Student: One patch of this target sets greasy side chains beside acidic ones. How can one binder suit both?

Tutor: That is the puzzle. Ile9, Trp14, Met26 and Ala47 offer an oily surface that favors burying nonpolar groups away from water. Around it, Glu15, Asp49 and Glu73 carry negative charge, and charge is costly to bury without a partner. Tyr71 adds an aromatic ring, and Gln52 and Asn53 can hydrogen-bond.

Student: The target is a YCII-related domain-containing protein from Bacteria, and the binder is a nanobody. Here are both, numbered sequentially along each chain rather than by an antibody scheme.

Target sequence: MKFVCLGYIDASMWESLPKEEAEKAMEECMAYDNELRKGGNFAGGGALDAPQNGVTLRHQAGQVRVTDGPYTETKEQIGGILLLEARDLNHAIQLMTKHPGVRMGPFEIRPADEAMNLQILEISERLAKETNEI
Starting nanobody: EVQLVESGGGLVQPGGSLRLSCAASGRTSSVYKYGWFRQAPGKGRELVASILTKNGKTYYPDSVEGRFTISRDNAKRMVYLQMNSLRAEDTAVYYCAAKESSSIWGLFDYWGQGTQVTVSS

Predicted structure:
């Protein structure tokens, strides 16, 4: 089963760390990601840029409008995403409890909707065949 | 490369005020964020204020919220820290710092020499 893990961070706490400690913490996280890869538990992921460098698209009054910044401003902001492969939610919790990144902020773990994802794939494949007319 | 020089530190009584200044030079157009840090003897370094160069958004920890104000004069390439209602626990070396990376994982790359602030009756 696939799980989305959202890693949150308080940037001010991170920036207050001595450089050597911050670098060590990052190395520990990368080392654990490699353990997840060896176990077949890492399906993807990456670090995100600051929320201020993002944009929000919203449909309003028949038009799509673009605004700078995140949809919601919070004290803790998403700093990274990890796509996890685990047997079930309990296994996902066991794997992520060991992730060094939990010391830098909370992780939100959400199961993928596998039934909906299968339906989405079937619809997408049907539509792709229809656009390949003749 | 960014160079930072602090000034304005000194001795002040509890309840008093000081204004710290930071003169920035070099490639200041590349700076994403300026911050003020402090470090008391035997303590870790603490961020006490920051300001984004893009939109002027500020941040303060609870320990100084309402007492400290960071501001910036881009034309003069100056960053300021107004410190009011000073307490003995505010005694520290204060550092100006600049961060080029926009990543929330980025760290402050450039640091001033520090200026001593002593709050003592």
């Amino acid at each position: 089963m696939k799980f989305v893990c959202l890693g949150y961070i308080d940037a001010s706490m991170w920036e207050s760390l001595p450089k050597e400690e911050a670098e060590k913490a990052m190395e520990e996280c990368m080392a654990y990601d490699n353990e997840l890869r060896k176990g077949g538990n890492f399906a993807g992921g990456g670090a995100l840029d600051a929320p201020q460098n993002g944009v929000t698209l919203r449909h309003q009054a028949g038009q799509v409008r673009v605004t700078d910044g995140p949809y919601t401003e919070t004290k803790e902001q998403i700093g990274g995403i990890l796509l996890l492969e685990a047997r079930d939610l309990n296994h996902a919790i066991q794997l992520m409890t060991k992730h060094p990144g939990v010391r830098m902020g909370p992780f939100e773990i959400r199961p993928a909707d596998e039934a909906m994802n299968l339906q989405i794939l079937e619809i997408s494949e049907r539509l792709a065949k229809e656009t390949n007319e003749i | 490369e960014v160079q930072l020089v602090e000034s304005g530190g000194g001795l002040v009584q509890p309840g008093g005020s000081l204004r710290l200044s930071c003169a920035a030079s070099g490639r200041t157009s590349s700076v994403y964020k300026y911050g003020w840090f402090r470090q008391a003897p035997g303590k870790g370094r603490e961020l006490v204020a920051s300001i984004l160069t893009k939109n002027g958004k500020t941040y303060y920890p609870d320990s100084v919220e309402g007492r400290f104000t960071i501001s910036r004069d881009n034309a003069k390439r100056m960053v300021y820290l107004q410190m009011n209602s000073l307490r003995a626990e505010d005694t520290a070396v204060y550092y100006c710092a600049a961060k080029e990376s926009s990543s929330i994982w980025g760290l402050f790359d450039y640091w001033g020499q520090g200026t001593q602030v002593t709050v003592s009756s």

Tutor: Keep in mind that every structure and every verdict on binding here is computed, not measured.

Student: The first variant is G106A with F108I, both in the binder's CDR3. Gly106 only grazes the target's Trp14 and Glu15, while Phe108 packs against Glu15. What happens?

Tutor: The pair is superior by the score and becomes the working design. Ile108 still packs on Glu15 and adds a backbone-to-backbone hydrogen bond with it; Ala106 touches no more than Gly106 did. Elsewhere, Lys57 loses its salt bridge with Glu73. Perhaps a less bulky side chain suits position 108, but the two mutations are not separated.

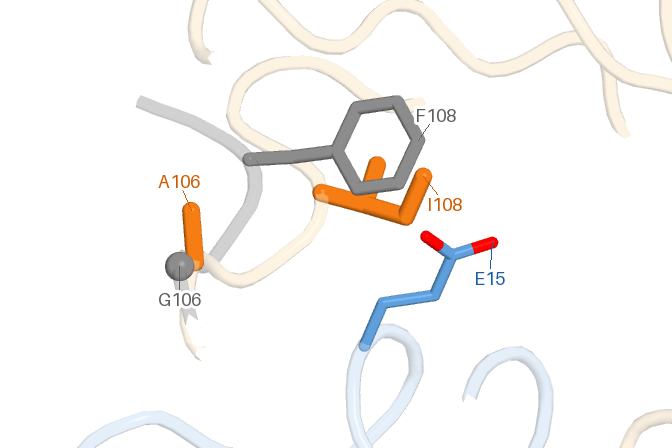
Close-up of G106A and F108I, with the old side chains in gray, the new ones in orange and the target's Glu15 in blue. Dashes in these pictures mark polar contacts in a single prediction; only those that persist from model to model count as bonds in the text.

Student: Next come K57V in CDR2 and K99Y in CDR3. Lys57 now lies against the target's Tyr71, and Lys99 forms a salt bridge with Glu15.

Tutor: This variant ranks far worse, so the working design stands. The model doesn't settle on a reliable placement, so there are no new contacts to read. Both mutations remove a positive charge near an acidic surface, which may be the cost, though the blame can't be divided.

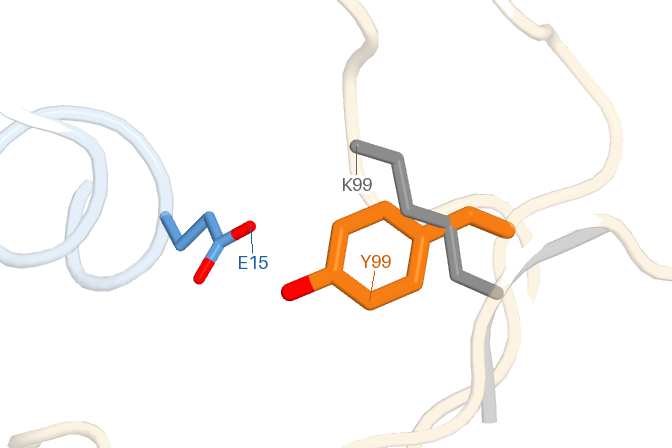
Close-up of K99Y, with the target's Glu15.

Student: Then I104T and L107F, both in CDR3. Ile104 packs on the target's Ala50 and Gly79; Leu107 sits among Trp14, Glu15, Lys19 and Ala22.

Tutor: Together they are predicted to weaken binding greatly, and neither is kept. Thr104 trades its packing for a hydrogen bond to the backbone of Ala50. Phe107 keeps Lys19 and Ala22 and reaches Glu23, but loses Trp14 and Glu15. Swapping a greasy side chain for a small polar one at 104 probably hurts, even though Lys57 regains its salt bridge with Glu73.

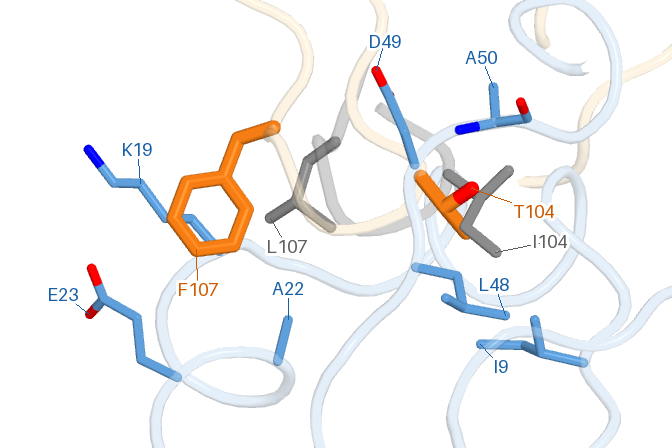
Close-up of I104T and L107F, with the target's Ile9, Lys19, Ala22, Glu23, Leu48, Asp49 and Ala50.

Student: Now Y59I in CDR2, with L107D and I108V in CDR3. Tyr59 packs on the target's Glu73, Leu107 has the same four neighbors as before, and Ile108 holds Glu15 by packing and by its backbone.

Tutor: The triple is predicted to be severely damaging, and the working design is unchanged. No trustworthy pose emerges. The likeliest trouble is Asp107: it puts a negative charge near Trp14 and Glu15, where a nonpolar group had been. That remains a guess, since three mutations moved at once.

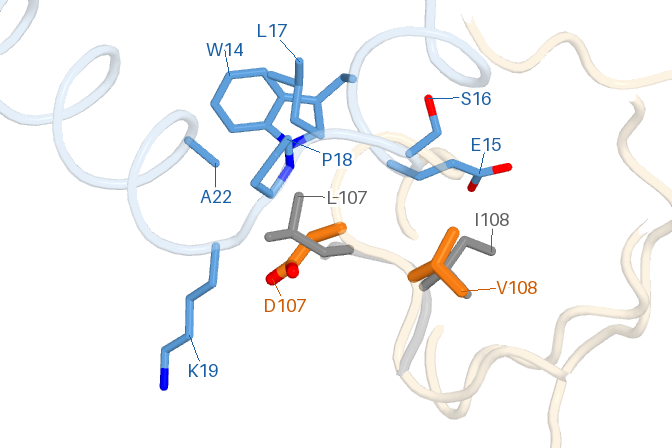
Close-up of L107D and I108V laid onto the earlier design's pose, with the target's Trp14, Glu15, Ser16, Leu17, Pro18, Lys19 and Ala22.

Student: L52F stands alone, in CDR2. In the working design, Leu52 has no lasting contact with the target.

Tutor: It is predicted to strengthen binding, and Phe52 joins the working design. The new ring packs on Tyr71 and Thr72. A larger aromatic side chain plausibly gives Tyr71 a partner that Leu52 didn't provide, and here no other mutation shares the credit.

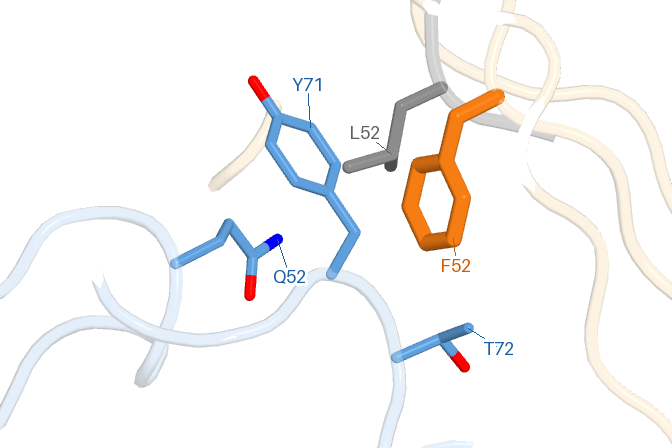
Close-up of L52F, with the target's Gln52, Tyr71 and Thr72.

Student: F52D and W105L follow. Phe52 has those new contacts. Trp105, in CDR3, packs on the target's Ile9, Trp14, Met26, Ala47 and Gly79, and hydrogen-bonds to the backbones of Leu48 and Gly79.

Tutor: By the score, this variant is inferior by a wide margin, so both aromatics stay. The modelled complex loses any dependable pose. Leu105 is smaller and has no side-chain hydrogen-bonding group, while Asp52 replaces a ring with a charge. Either loss could matter.

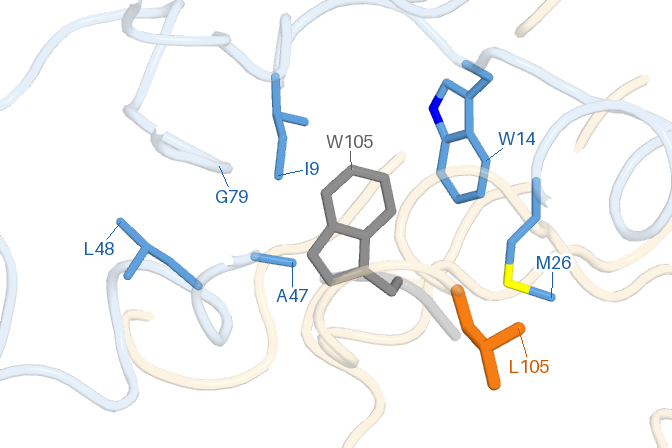
Close-up of W105L, with the target's Ile9, Trp14, Met26, Ala47, Leu48 and Gly79.

Student: Next is Y32F in CDR1, with S102D and I104L in CDR3. Tyr32 hydrogen-bonds to the target's Gln52, Ser102 to Asn53, and Ile104 packs on Ile9, Asp49, Ala50 and Gln77.

Tutor: The trio ranks better and is carried forward. Phe32 gives up the hydrogen bond but packs on Gln52 and Tyr71. Asp102 keeps Asn53 and adds backbone hydrogen bonds to Gln52 and Asn53. Leu104 drops Gln77 and gains a backbone hydrogen bond to Asp49. The added contacts may explain the gain, but not which mutation earned it.

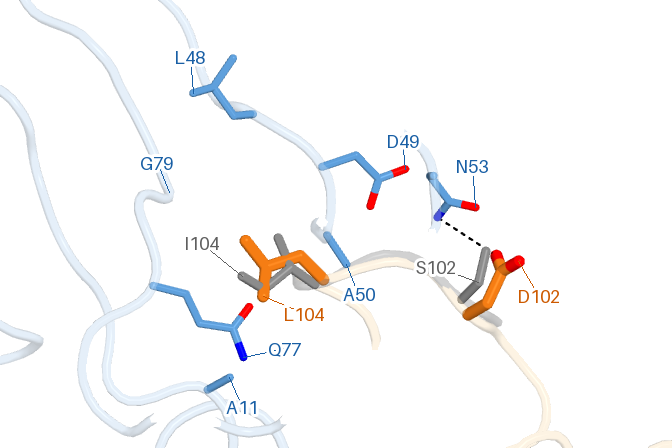
Close-up of S102D and I104L, with the target's Ala11, Leu48, Asp49, Ala50, Asn53, Gln77 and Gly79.

Student: G56D in CDR2 comes with S103K in CDR3. Gly56 has no steady contact, and Ser103 only brushes the target's Asp49 and Asn53.

Tutor: This one is predicted to be advantageous, so the working design takes both. Lys103 forms a salt bridge with Asp49, a natural match of opposite charges. Asp56 still touches nothing consistently, so the contacts point to Lys103, without proving that Asp56 is idle.

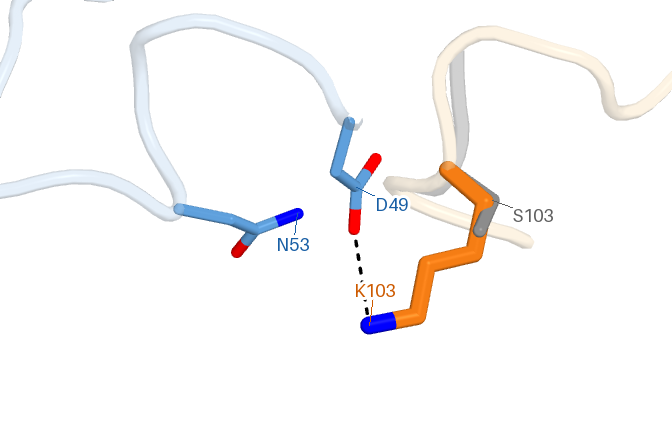
Close-up of S103K, with the target's Asp49 and Asn53.

Student: N55H is a single mutation in CDR2, where Asn55 packs on the target's Tyr71.

Tutor: It is predicted to impair binding, so Asn55 remains. His55 still packs on Tyr71, and the visible loss is elsewhere: the binder's Ser50 no longer hydrogen-bonds to Glu73. Why the swap should cause that, the contacts don't say.

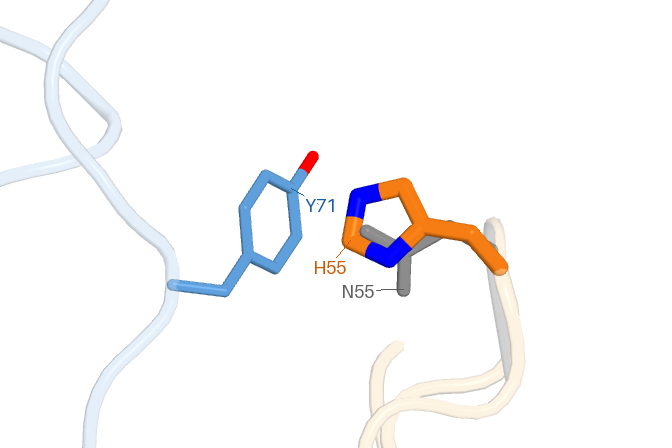
Close-up of N55H, with the target's Tyr71.

Student: What about F32R in CDR1 with Y59K in CDR2? Phe32 packs on the target's Gln52 and Tyr71, and Tyr59 on Glu73.

Tutor: The score puts this variant far below the working design, which is kept. Neither Arg32 nor Lys59 makes a steady contact, and Lys33 loses its salt bridge with Glu73. Adding positive charge near an acid evidently doesn't guarantee a salt bridge; losing two aromatic side chains may cost more.

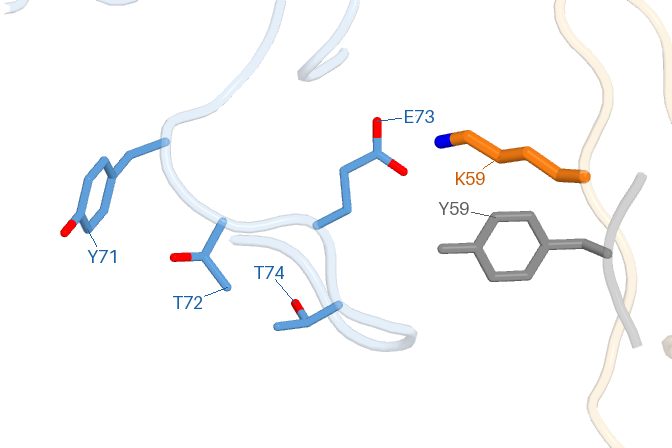
Close-up of Y59K, with the target's Tyr71, Thr72, Glu73 and Thr74.

Student: The next variant joins F52I and N55H in CDR2 to L104F in CDR3. Phe52 packs on the target's Tyr71 and Glu73, Asn55 on Tyr71, and Leu104 on Ile9, Asp49 and Ala50, with its backbone bonded to Asp49.

Tutor: It is predicted to weaken binding sharply, and nothing is adopted. Phe104 actually spreads further, adding Ala11 and Gly79. But Ile52 loses Glu73, His55 loses Tyr71, and Phe32 lets go of Gln52 and Tyr71. The weaker hold around Tyr71 may outweigh the extra packing at 104.

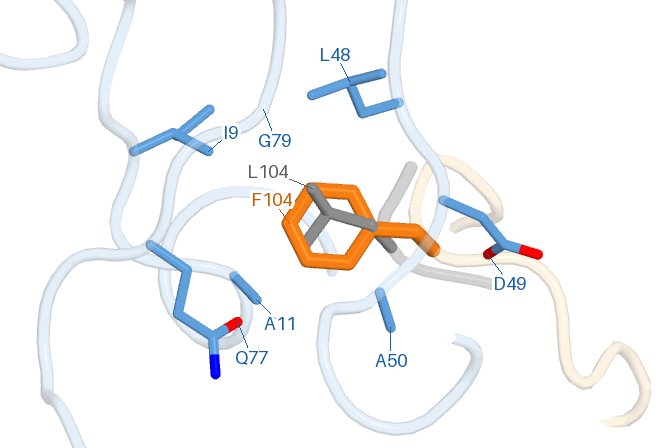
Close-up of L104F, with the target's Ile9, Ala11, Leu48, Asp49, Ala50, Gln77 and Gly79.

Student: Y59L in CDR2 is paired with I108M in CDR3. Tyr59 packs on the target's Glu73; Ile108 packs on Glu15 and shares a backbone hydrogen bond with it.

Tutor: The pair ranks much worse, and the working design holds. Met108 keeps both of Ile108's contacts, while Leu59 merely skims Glu73 and Thr74. Lys57 gains a salt bridge with Glu73, but Lys33 loses its own. The contacts therefore hint at Leu59, which lacks tyrosine's ring and hydroxyl, without clearing Met108.

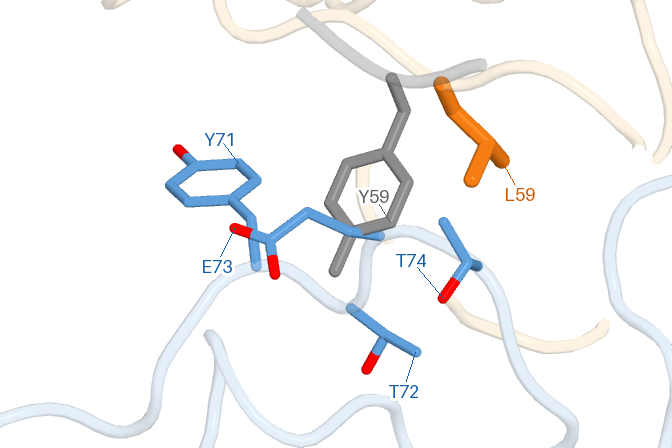
Close-up of Y59L, with the target's Tyr71, Thr72, Glu73 and Thr74.

Student: L107Y is tried alone in CDR3. Leu107 packs on the target's Trp14, Glu15, Lys19 and Ala22.

Tutor: By the score it is inferior, so Leu107 stays. Tyr107 keeps Trp14, Lys19 and Ala22 but not Glu15, and the neighboring Ile108 loses its backbone hydrogen bond with Glu15. A bulkier, more polar side chain may simply fit less well here.

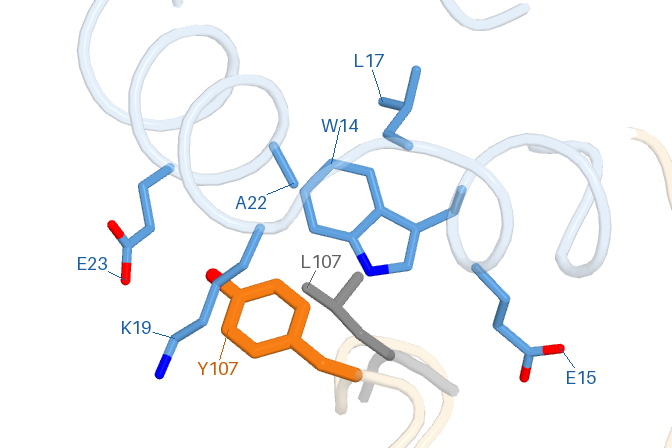
Close-up of L107Y, with the target's Trp14, Glu15, Leu17, Lys19, Ala22 and Glu23.

Student: Now F52L in CDR2, with L104S and W105F in CDR3. Phe52 packs on the target's Tyr71 and Glu73, Leu104 on Ile9, Asp49 and Ala50, and Trp105 on Ile9, Trp14, Met26 and Gly79, with hydrogen bonds to the backbones of Leu48 and Gly79.

Tutor: Predicted binding suffers heavily, and the working design is retained. The model finds no pose worth trusting. All three replacements are smaller, and Ser104 is polar too, so lost nonpolar contact is a reasonable suspect, with no way to rank the three.

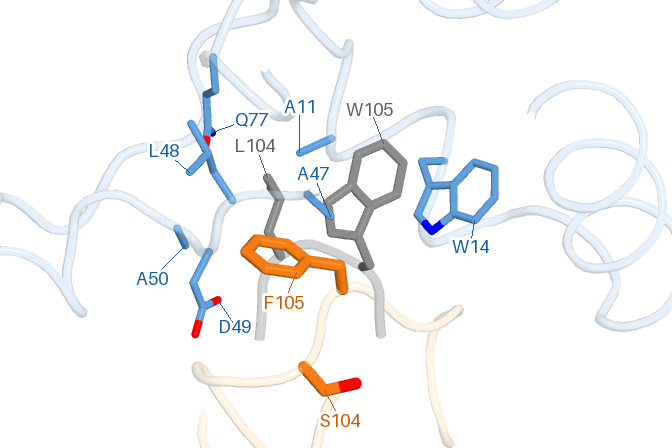
Close-up of L104S and W105F laid onto the earlier design's pose, with the target's Ala11, Trp14, Ala47, Leu48, Asp49, Ala50 and Gln77.

Student: A106G and I108F, in CDR3, restore the starting residues. Ala106 grazes the target's Trp14 and Glu15; Ile108 packs on Glu15 and shares its backbone hydrogen bond.

Tutor: The reversal is predicted to be strongly damaging, and the working design is untouched. Phe108 still packs on Glu15, but the backbone hydrogen bond is gone, and Leu47 and Ser50 no longer pack on Glu73. That agrees with the first variant: the pair Ala106 and Ile108 suits this site better, perhaps because Ile is less bulky.

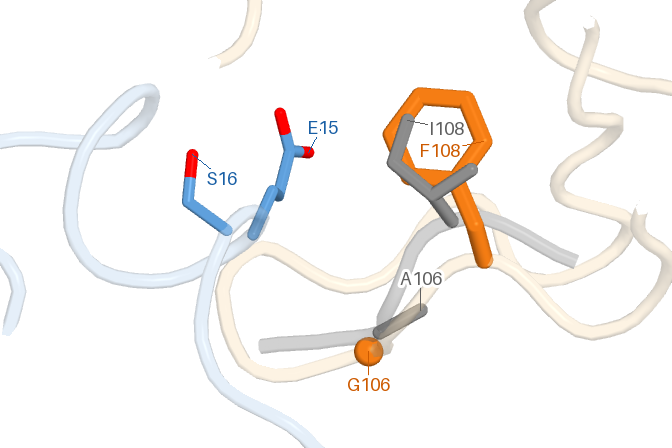
Close-up of A106G and I108F, with the target's Glu15 and Ser16.

Student: So which design is best overall?

Tutor: The one that took in S103K and G56D. It also carries Phe32, Phe52, Asp102, Leu104, Ala106 and Ile108, and it ranks far better than the start.

Final nanobody: EVQLVESGGGLVQPGGSLRLSCAASGRTSSVFKYGWFRQAPGKGRELVASIFTKNDKTYYPDSVEGRFTISRDNAKRMVYLQMNSLRAEDTAVYYCAAKESDKLWALIDYWGQGTQVTVSS

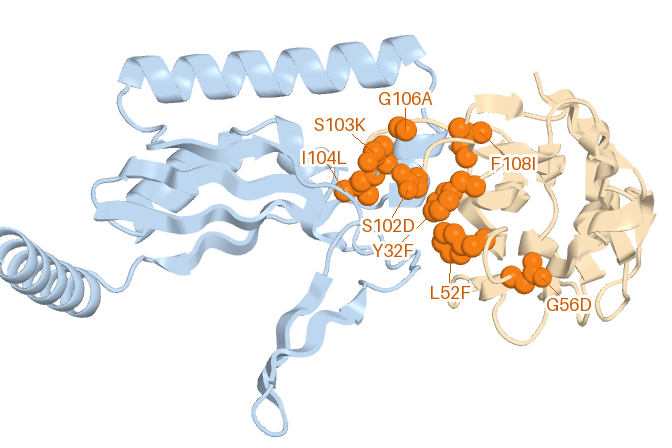
The whole final complex, with the target in pale blue, the binder in pale orange and the side chains that differ from the start as orange spheres.

Student: What does this target want from a binder, then?

Tutor: The predictions favor a greasy CDR3 core with charges placed around it. Keep Trp at 105, over Ile9, Trp14 and Met26; Leu and Phe there appear only in failing combinations. Keep Leu at 107, where Tyr alone is worse and Phe and Asp fail in company. Leu at 104 and Ile at 108 look best of those tried, though always alongside other mutations.

For the aromatic side, Phe at 52 is the clearest gain, facing Tyr71. Phe at 32 and Tyr at 59 seem worth holding, and so does Asn55, since His alone is worse.

For the acids, the predictions favor Lys33 and Lys99 near Glu15, Lys33 also near Glu73, and Lys103 near Asp49. Asp102 suits Asn53. Only 99 and 103 among these lysines were varied, never alone.

What to avoid: small polar residues at 104, an acid at 107 or 52, and the assumption that any added positive charge will find its acid.